Interviewer: What is the target, and where does the binder sit?

Designer: It is a blue (type 1) copper domain-containing protein from Pseudomonadota. The binder, a nanobody, covers a patch of loops with short stretches of strand and helix. All structures and outcomes here are computed, not measured.

Interviewer: The target's sequence is: MKTIKSLLLVLGLSPMLVWAAGSMEGHASPASASKSAAGQPGKPAKVSRTVNVTMSDTMRFAPDSIQVKRGETVRFVVRNVGKVEHEMVIGTAAELKEHAQMMRSMPDAKHPTPNQITLAPGKQGTLVWQFDGPGTVEFACLVPGHFEAGMVGKVAVK

The starting nanobody, numbered sequentially along its chain, is: QVQLVESGGGLVQAGGSLRLSCTASGRTSGTFFMAWFRQAPGKERDRVSAIDLSGGDTWYHDSVKGRFTISRDNAKNTVYLQMNSLKPEDTAVYYCAALRDIRGIVSPYKLYWGQGTQVTVSS

Co-folded model of the target and the binder:
Amino acid sequence: MKTIKSLLLVLGLSPMLVWAAGSMEGHASPASASKSAAGQPGKPAKVSRTVNVTMSDTMRFAPDSIQVKRGETVRFVVRNVGKVEHEMVIGTAAELKEHAQMMRSMPDAKHPTPNQITLAPGKQGTLVWQFDGPGTVEFACLVPGHFEAGMVGKVAVK
Amino acid sequence: QVQLVESGGGLVQAGGSLRLSCTASGRTSGTFFMAWFRQAPGKERDRVSAIDLSGGDTWYHDSVKGRFTISRDNAKNTVYLQMNSLKPEDTAVYYCAALRDIRGIVSPYKLYWGQGTQVTVSS
Repeated sequence: MKTIKSLLLVLGLSPMLVWAAGSMEGHASPASASKSAAGQPGKPAKVSRTVNVTMSDTMRFAPDSIQVKRGETVRFVVRNVGKVEHEMVIGTAAELKEHAQMMRSMPDAKHPTPNQITLAPGKQGTLVWQFDGPGTVEFACLVPGHFEAGMVGKVAVK
Repeated sequence: QVQLVESGGGLVQAGGSLRLSCTASGRTSGTFFMAWFRQAPGKERDRVSAIDLSGGDTWYHDSVKGRFTISRDNAKNTVYLQMNSLKPEDTAVYYCAALRDIRGIVSPYKLYWGQGTQVTVSS
């Protein structure tokens, strides 16, 4: 493993906050297993619509702005049309920022979670999510450098 | 290891044009993405335009689409932002960013930033 000797200072955020909110019980502290402000994994039988999302090497989602109704379950059909790996991770702004900082220091710590899908070039997959509360939910590519380059989208939950 | 130097900013009247340049120097091999961001006073930094250097695809924020054009000169390791029909709301510090594949196992990509160049559009 390559170690960065520029002396990885703590990023200033507590990495031990249980911010896998919206993840399954096995990925978060017991209290966070119920719900996140970003919503929760959706049940396929409850899907009300399908949204096609592309990810490109201009560091973009298309579309990058989506409006949904409170309680709506959406199937995202996500396609990586670029030549590098991309991912779509759903969360609050705070959750995504914390996760991005973790990925910069420990990119090998990937685990399958229900709020994300990681796709090699040219691949497609699905992500099913239920948006519970009113507000703004975000989605981002947290491959190191991609989030900072602006690879972010928003879901307005009304 | 990569230095990005922006130039071409300045003061211009509304309706005018400027061309920004960003030249990369140092260890530039593996650079595959470059972008222009801007930050107006009191605002967060926003992405203005981007280019995928391998495939040539470009992207523009809706507020600049049709007015700004990103382009590149690979022989000079330079990208440009041609800014036409400038408006007072385009006033900001403009930053160049470049994403480089450094082939690192811990972090395979690195994003580099320039120092910024001021663009001021007066009415």

Each round edits the template, the best nanobody so far. What does L111→N do?

Designer: L111, in CDR3, rests against target E148 and A149. Predicted affinity is far lower, with no reliable binding pose. Polar asparagine probably cannot replace leucine's nonpolar contact with this helix.

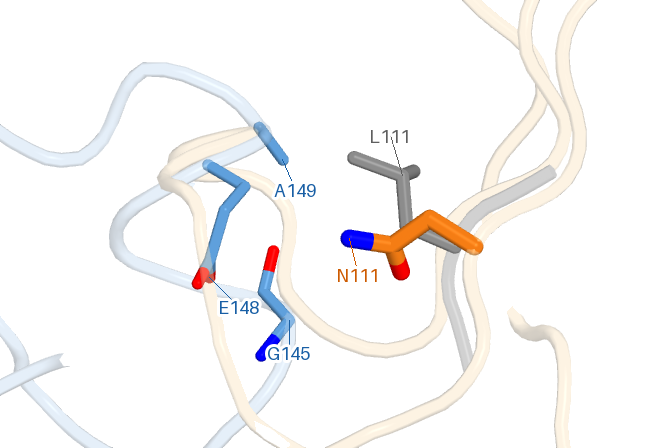
L111→N overlaid on the template's pose, with the old side chain gray, the new one orange and target G145, E148 and A149 blue. The close-ups each come from a single predicted structure, whose polar contacts are dashed; the discussion ignores those that don't recur across predictions.

Interviewer: And F33→L + G104→S + I105→L?

Designer: F33, in CDR1, lies against target T58, M59 and A149, while the CDR3 pair make no lasting contact. The variant is far inferior by the score and cannot be placed confidently. Any of the edits could be responsible.

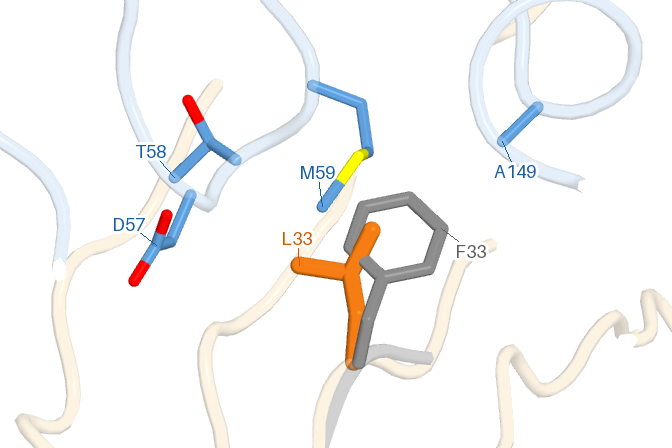
F33→L overlaid near target D57, T58, M59 and A149.

Interviewer: What about F33→L alone?

Designer: This replaces only the ring touching target T58, M59 and A149. Predicted affinity is again far lower and the pose uncertain, so this edit suffices. Leucine is also hydrophobic, which suggests that the ring's size and flatness matter.

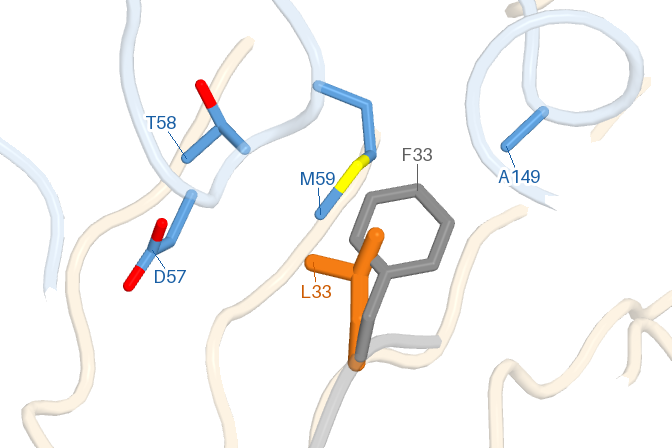
F33→L alone, overlaid beside target T58, M59 and A149.

Interviewer: How does V106→T fare?

Designer: V106, in CDR3, touches target P107. Predicted affinity is higher, and this becomes the template. The pose shifts, leaving T106 without a stable partner, so its contacts don't explain the gain.

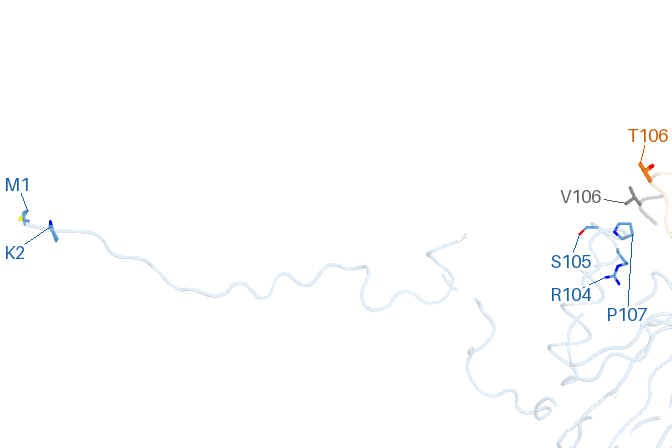
V106→T with target R104, S105 and P107.

Interviewer: What about S54→Y + W59→S + L111→R?

Designer: In CDR2, S54 grazes target K83 and W59 lies against target R60; L111 meets target E148 and A149. By the score this is far inferior, and no dependable pose emerges. Losing the tryptophan and leucine surfaces may both matter.

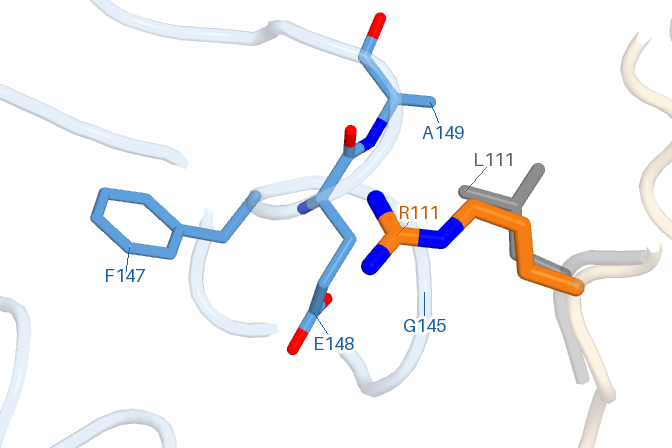
L111→R overlaid near target E148 and A149.

Interviewer: And A50→I + D52→S + Y109→F?

Designer: In CDR2, A50 brushes target T58 and D52 touches target D57, despite their shared negative charge. CDR3's Y109 contacts target V143. Predicted affinity is much lower, with placement uncertain. Any relief of charge repulsion is apparently outweighed.

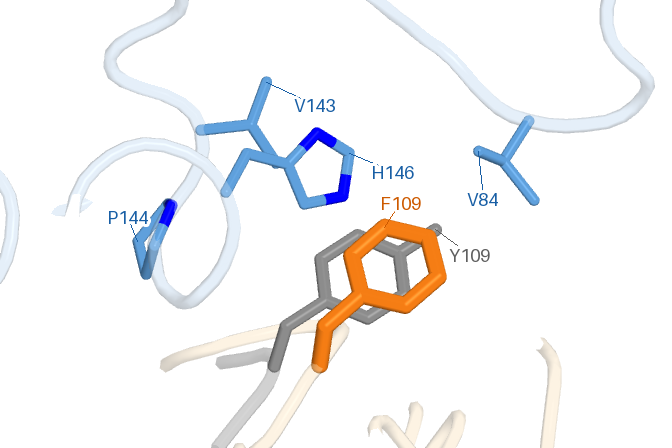
Y109→F with target V84, V143, P144 and H146.

Interviewer: What does S54→I + G56→D + Y109→F give?

Designer: S54 skims target K83, nearby G56 has no regular partner, and Y109 meets target V143. Predicted affinity is lower. In a shifted pose, I54 contacts target K83, F109 reaches target V84, V143 and H146, and D56 stays free. The added contacts don't account for the decline.

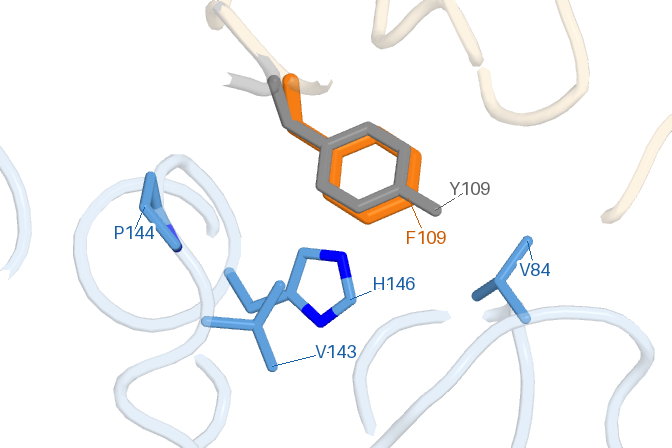
Y109→F beside target V84, V143 and H146.

Interviewer: How about G30→S + F33→Y + T106→G?

Designer: Of these, only F33 consistently touches the target, at T58, M59 and A149. The result is far inferior by the score. Y33 keeps those contacts and hydrogen-bonds to target A149's backbone, while S30 and G106 remain unengaged. Y109 gains target H146, and framework R47 is no longer near the like-charged target R60. These changes leave the loss unexplained, though burying a hydroxyl or altering loop flexibility could be costly.

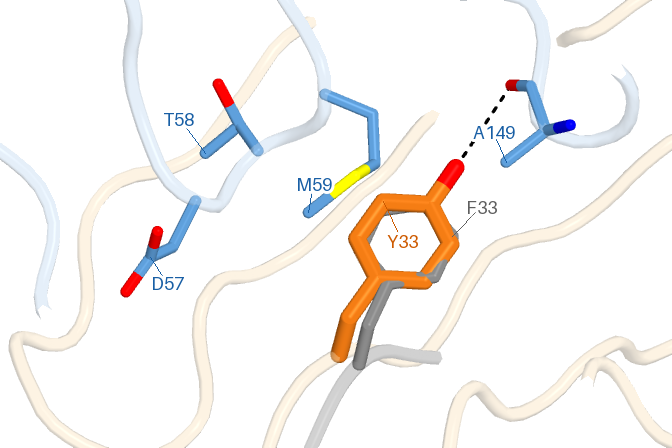
F33→Y with target T58, M59 and A149.

Interviewer: What happens with D101→P?

Designer: D101, in CDR3, has no persistent target contact. Predicted affinity comes out lower. Proline has none either, although Y109 picks up target H146. The contacts offer no clear cause.

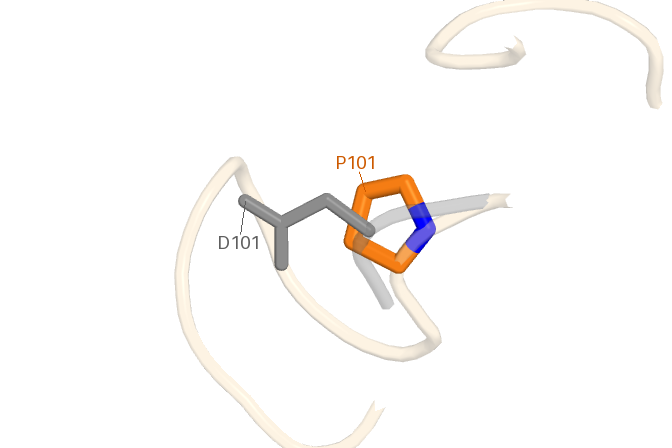
D101→P, with no target residue near enough to draw.

Interviewer: And F33→E + S54→T + T58→D?

Designer: F33 covers target T58, M59 and A149, S54 grazes target K83, and the binder's own T58 brushes target T58. Predicted affinity is far lower, without a trustworthy pose. Putting a charge against that largely nonpolar patch is one plausible cause.

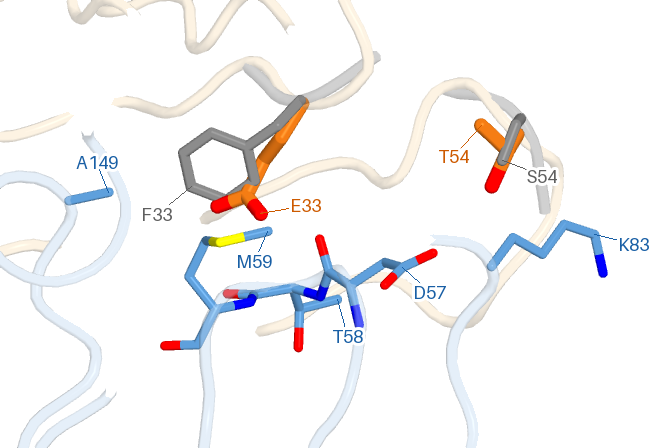
F33→E + S54→T overlaid near target T58, M59, K83 and A149.

Interviewer: What about a round with D52→G + L99→S + Y109→D?

Designer: D52 meets target D57, CDR3's L99 sits against target M59 and G145, and Y109 touches target V143. This is far inferior by the score, its pose unresolved. Smaller polar residues probably strip CDR3 of useful hydrophobic surface.

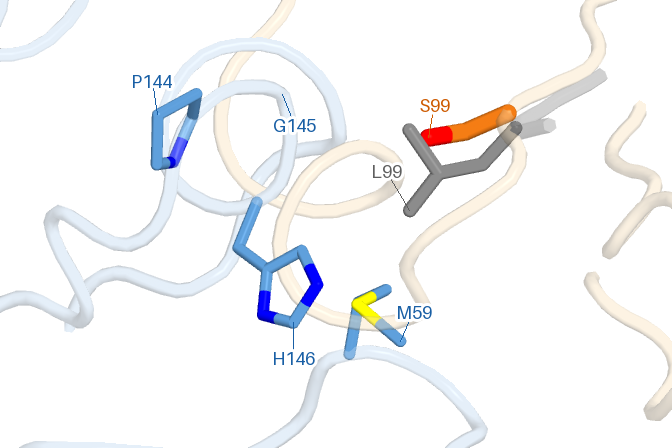
L99→S overlaid near target M59 and G145.

Interviewer: And F33→S + Y109→W + L111→V?

Designer: Together the old residues contact target T58, M59, V143, E148 and A149. Predicted affinity is much lower, and the binder has no convincing placement. Losing F33's ring could be enough, though the other size changes may contribute.

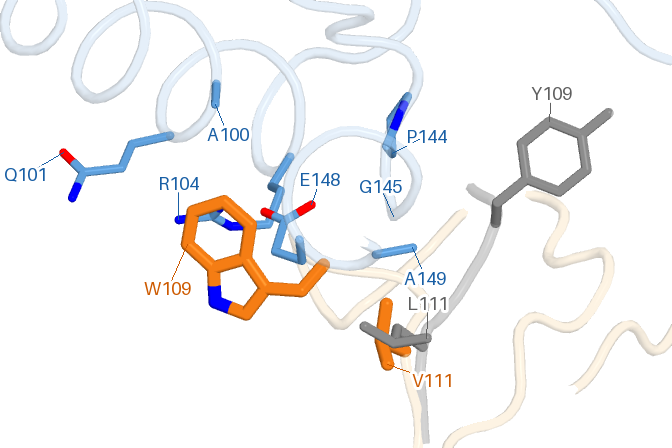
Y109→W + L111→V overlaid near target P144, G145, E148 and A149.

Interviewer: What about A50→V + D101→P + I105→G?

Designer: A50 only brushes target T58, and the other two lack stable contacts. This is superior by the score and becomes the template. V50 now rests against target T58, while P101 and G105 remain unengaged. In CDR3, R103 gains a salt bridge to target D108, and Y109 a backbone-to-backbone hydrogen bond with target P144. R47 trades its hydrogen bond to target T58's backbone for one to target G150's.

Valine may fill a small gap while rigid proline and flexible glycine reshape CDR3. No single edit can take the credit, and proline alone was unfavorable.

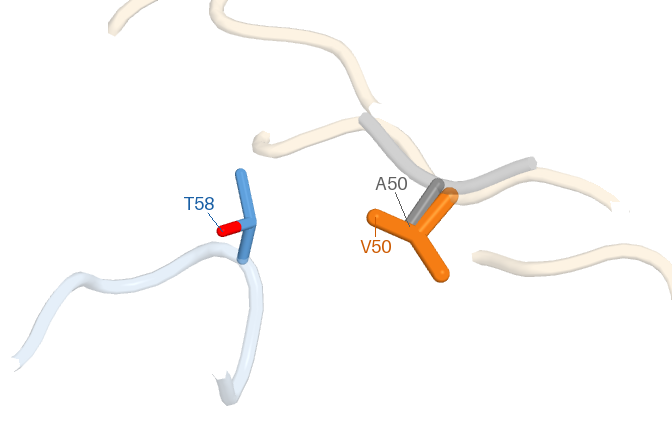
A50→V with target T58.

Interviewer: How does F33→I + W59→R + L99→W fare?

Designer: F33 touches target T58, M59 and A149; W59, target R60; and L99, target M59 and G145. Predicted affinity is far lower. The pose moves, taking I33 to target D57 and V84. R59 and W99 hydrogen-bond to the target's backbone, but R59 sits by the like-charged target R60. CDR1's F32 loses target M59 and V84, and R47 its bond to target M59. The new contacts seemingly cannot repay the disrupted aromatic fit.

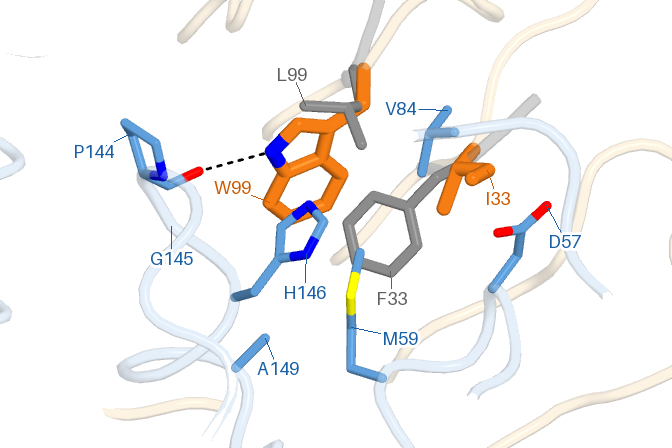
L99→W + F33→I near target D57, M59, V84 and P144, with the old binder overlaid on the new pose.

Interviewer: And F32→V + D52→N + P108→T?

Designer: F32 leans on target M59 and V84, D52 on target D57, and CDR3's P108 on target P107 and P144. By the score it is far inferior, with no reliable pose. Losing both rings may outweigh neutralizing D52.

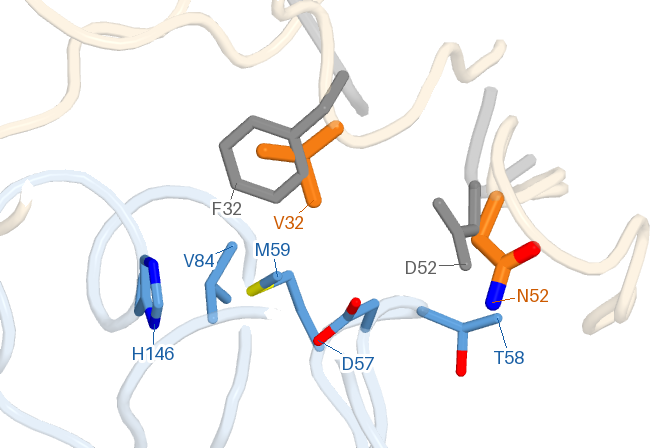
F32→V + D52→N with target D57, M59 and V84.

Interviewer: What does F33→T + V50→T + R103→M do?

Designer: F33 covers its usual patch, V50 touches target T58, and R103 pairs with target D108. Predicted affinity is far lower and placement doubtful. The threonines offer less nonpolar surface and methionine cannot form a salt bridge, so each might contribute.

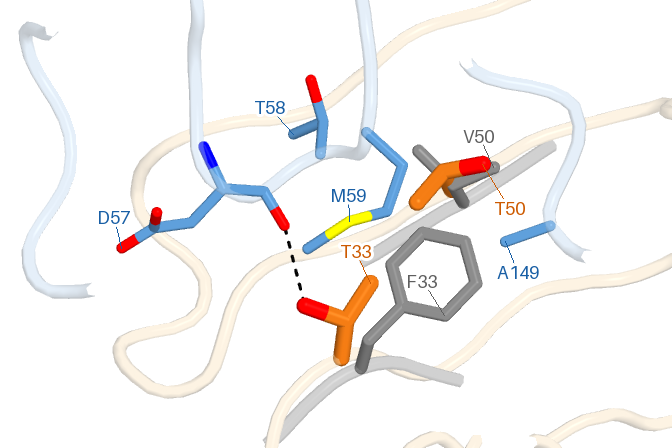
F33→T + V50→T with target T58, M59 and A149.

Interviewer: How about S54→D?

Designer: S54 lightly touches target D57 and K83. Predicted affinity is lower. Aspartate only grazes target K83, forming no salt bridge, and target D57 may repel it.

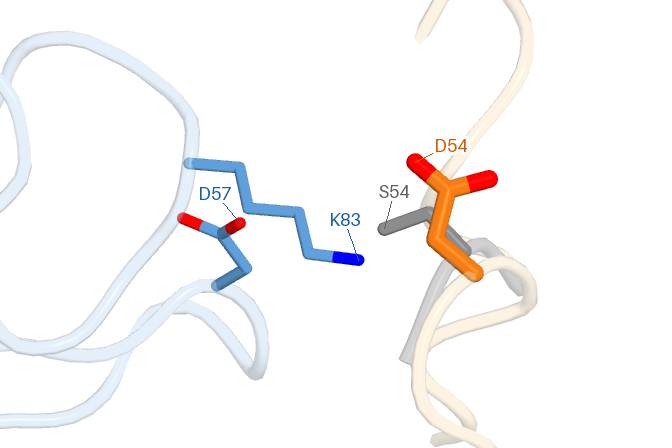
S54→D with target D57 and K83.

Interviewer: And S54→Y + D57→N + L111→F?

Designer: S54 skims target D57 and K83, the binder's own D57 brushes target T58, and L111 meets target E148 and A149. The variant is far inferior by the score, with its pose uncertain. The bulky rings may not fit, though neither is tested alone.

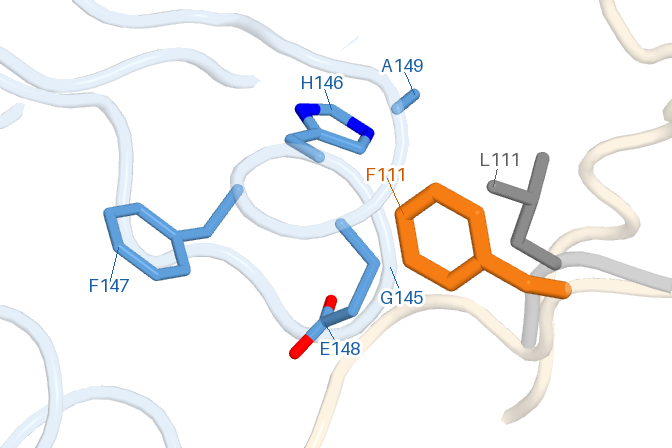
L111→F overlaid near target E148 and A149.

Interviewer: Which design is best overall?

Designer: The one carrying A50→V + D101→P + I105→G + V106→T. Its predicted affinity is far higher than the start's, and its interface is modelled with confidence. Its sequence is: QVQLVESGGGLVQAGGSLRLSCTASGRTSGTFFMAWFRQAPGKERDRVSVIDLSGGDTWYHDSVKGRFTISRDNAKNTVYLQMNSLKPEDTAVYYCAALRPIRGGTSPYKLYWGQGTQVTVSS

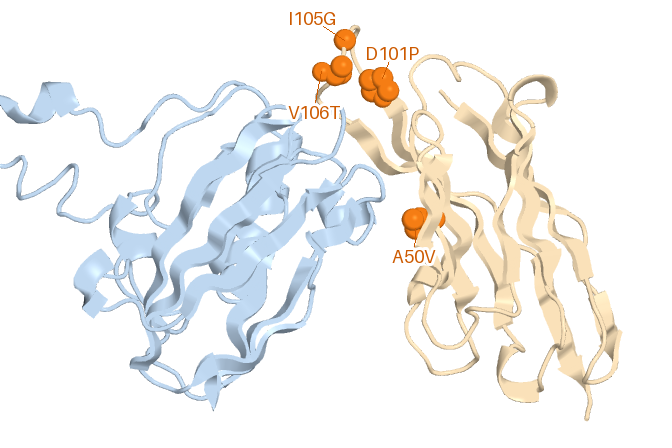
The final complex, with the target pale blue, the binder pale orange and side chains that differ from the start as orange spheres.

Interviewer: So what does this target want from a binder?

Designer: The predictions favor closely fitted nonpolar side chains. The clearest cases are phenylalanine at binder position 33, against target T58, M59 and A149, and leucine at 111, against target E148 and A149. Combined edits also support keeping aromatic F32, W59 and Y109, and nonpolar V50, L99 and P108. Around these, the favored model has R47 hydrogen-bonding to the target's backbone and R103 pairing with target D108.

The predictions disfavor replacing F33 or L111, even with similar residues, and putting an acid at 54. Extra contacts alone promise little, while both gains include edits at CDR3 positions that end up with no stable target contact.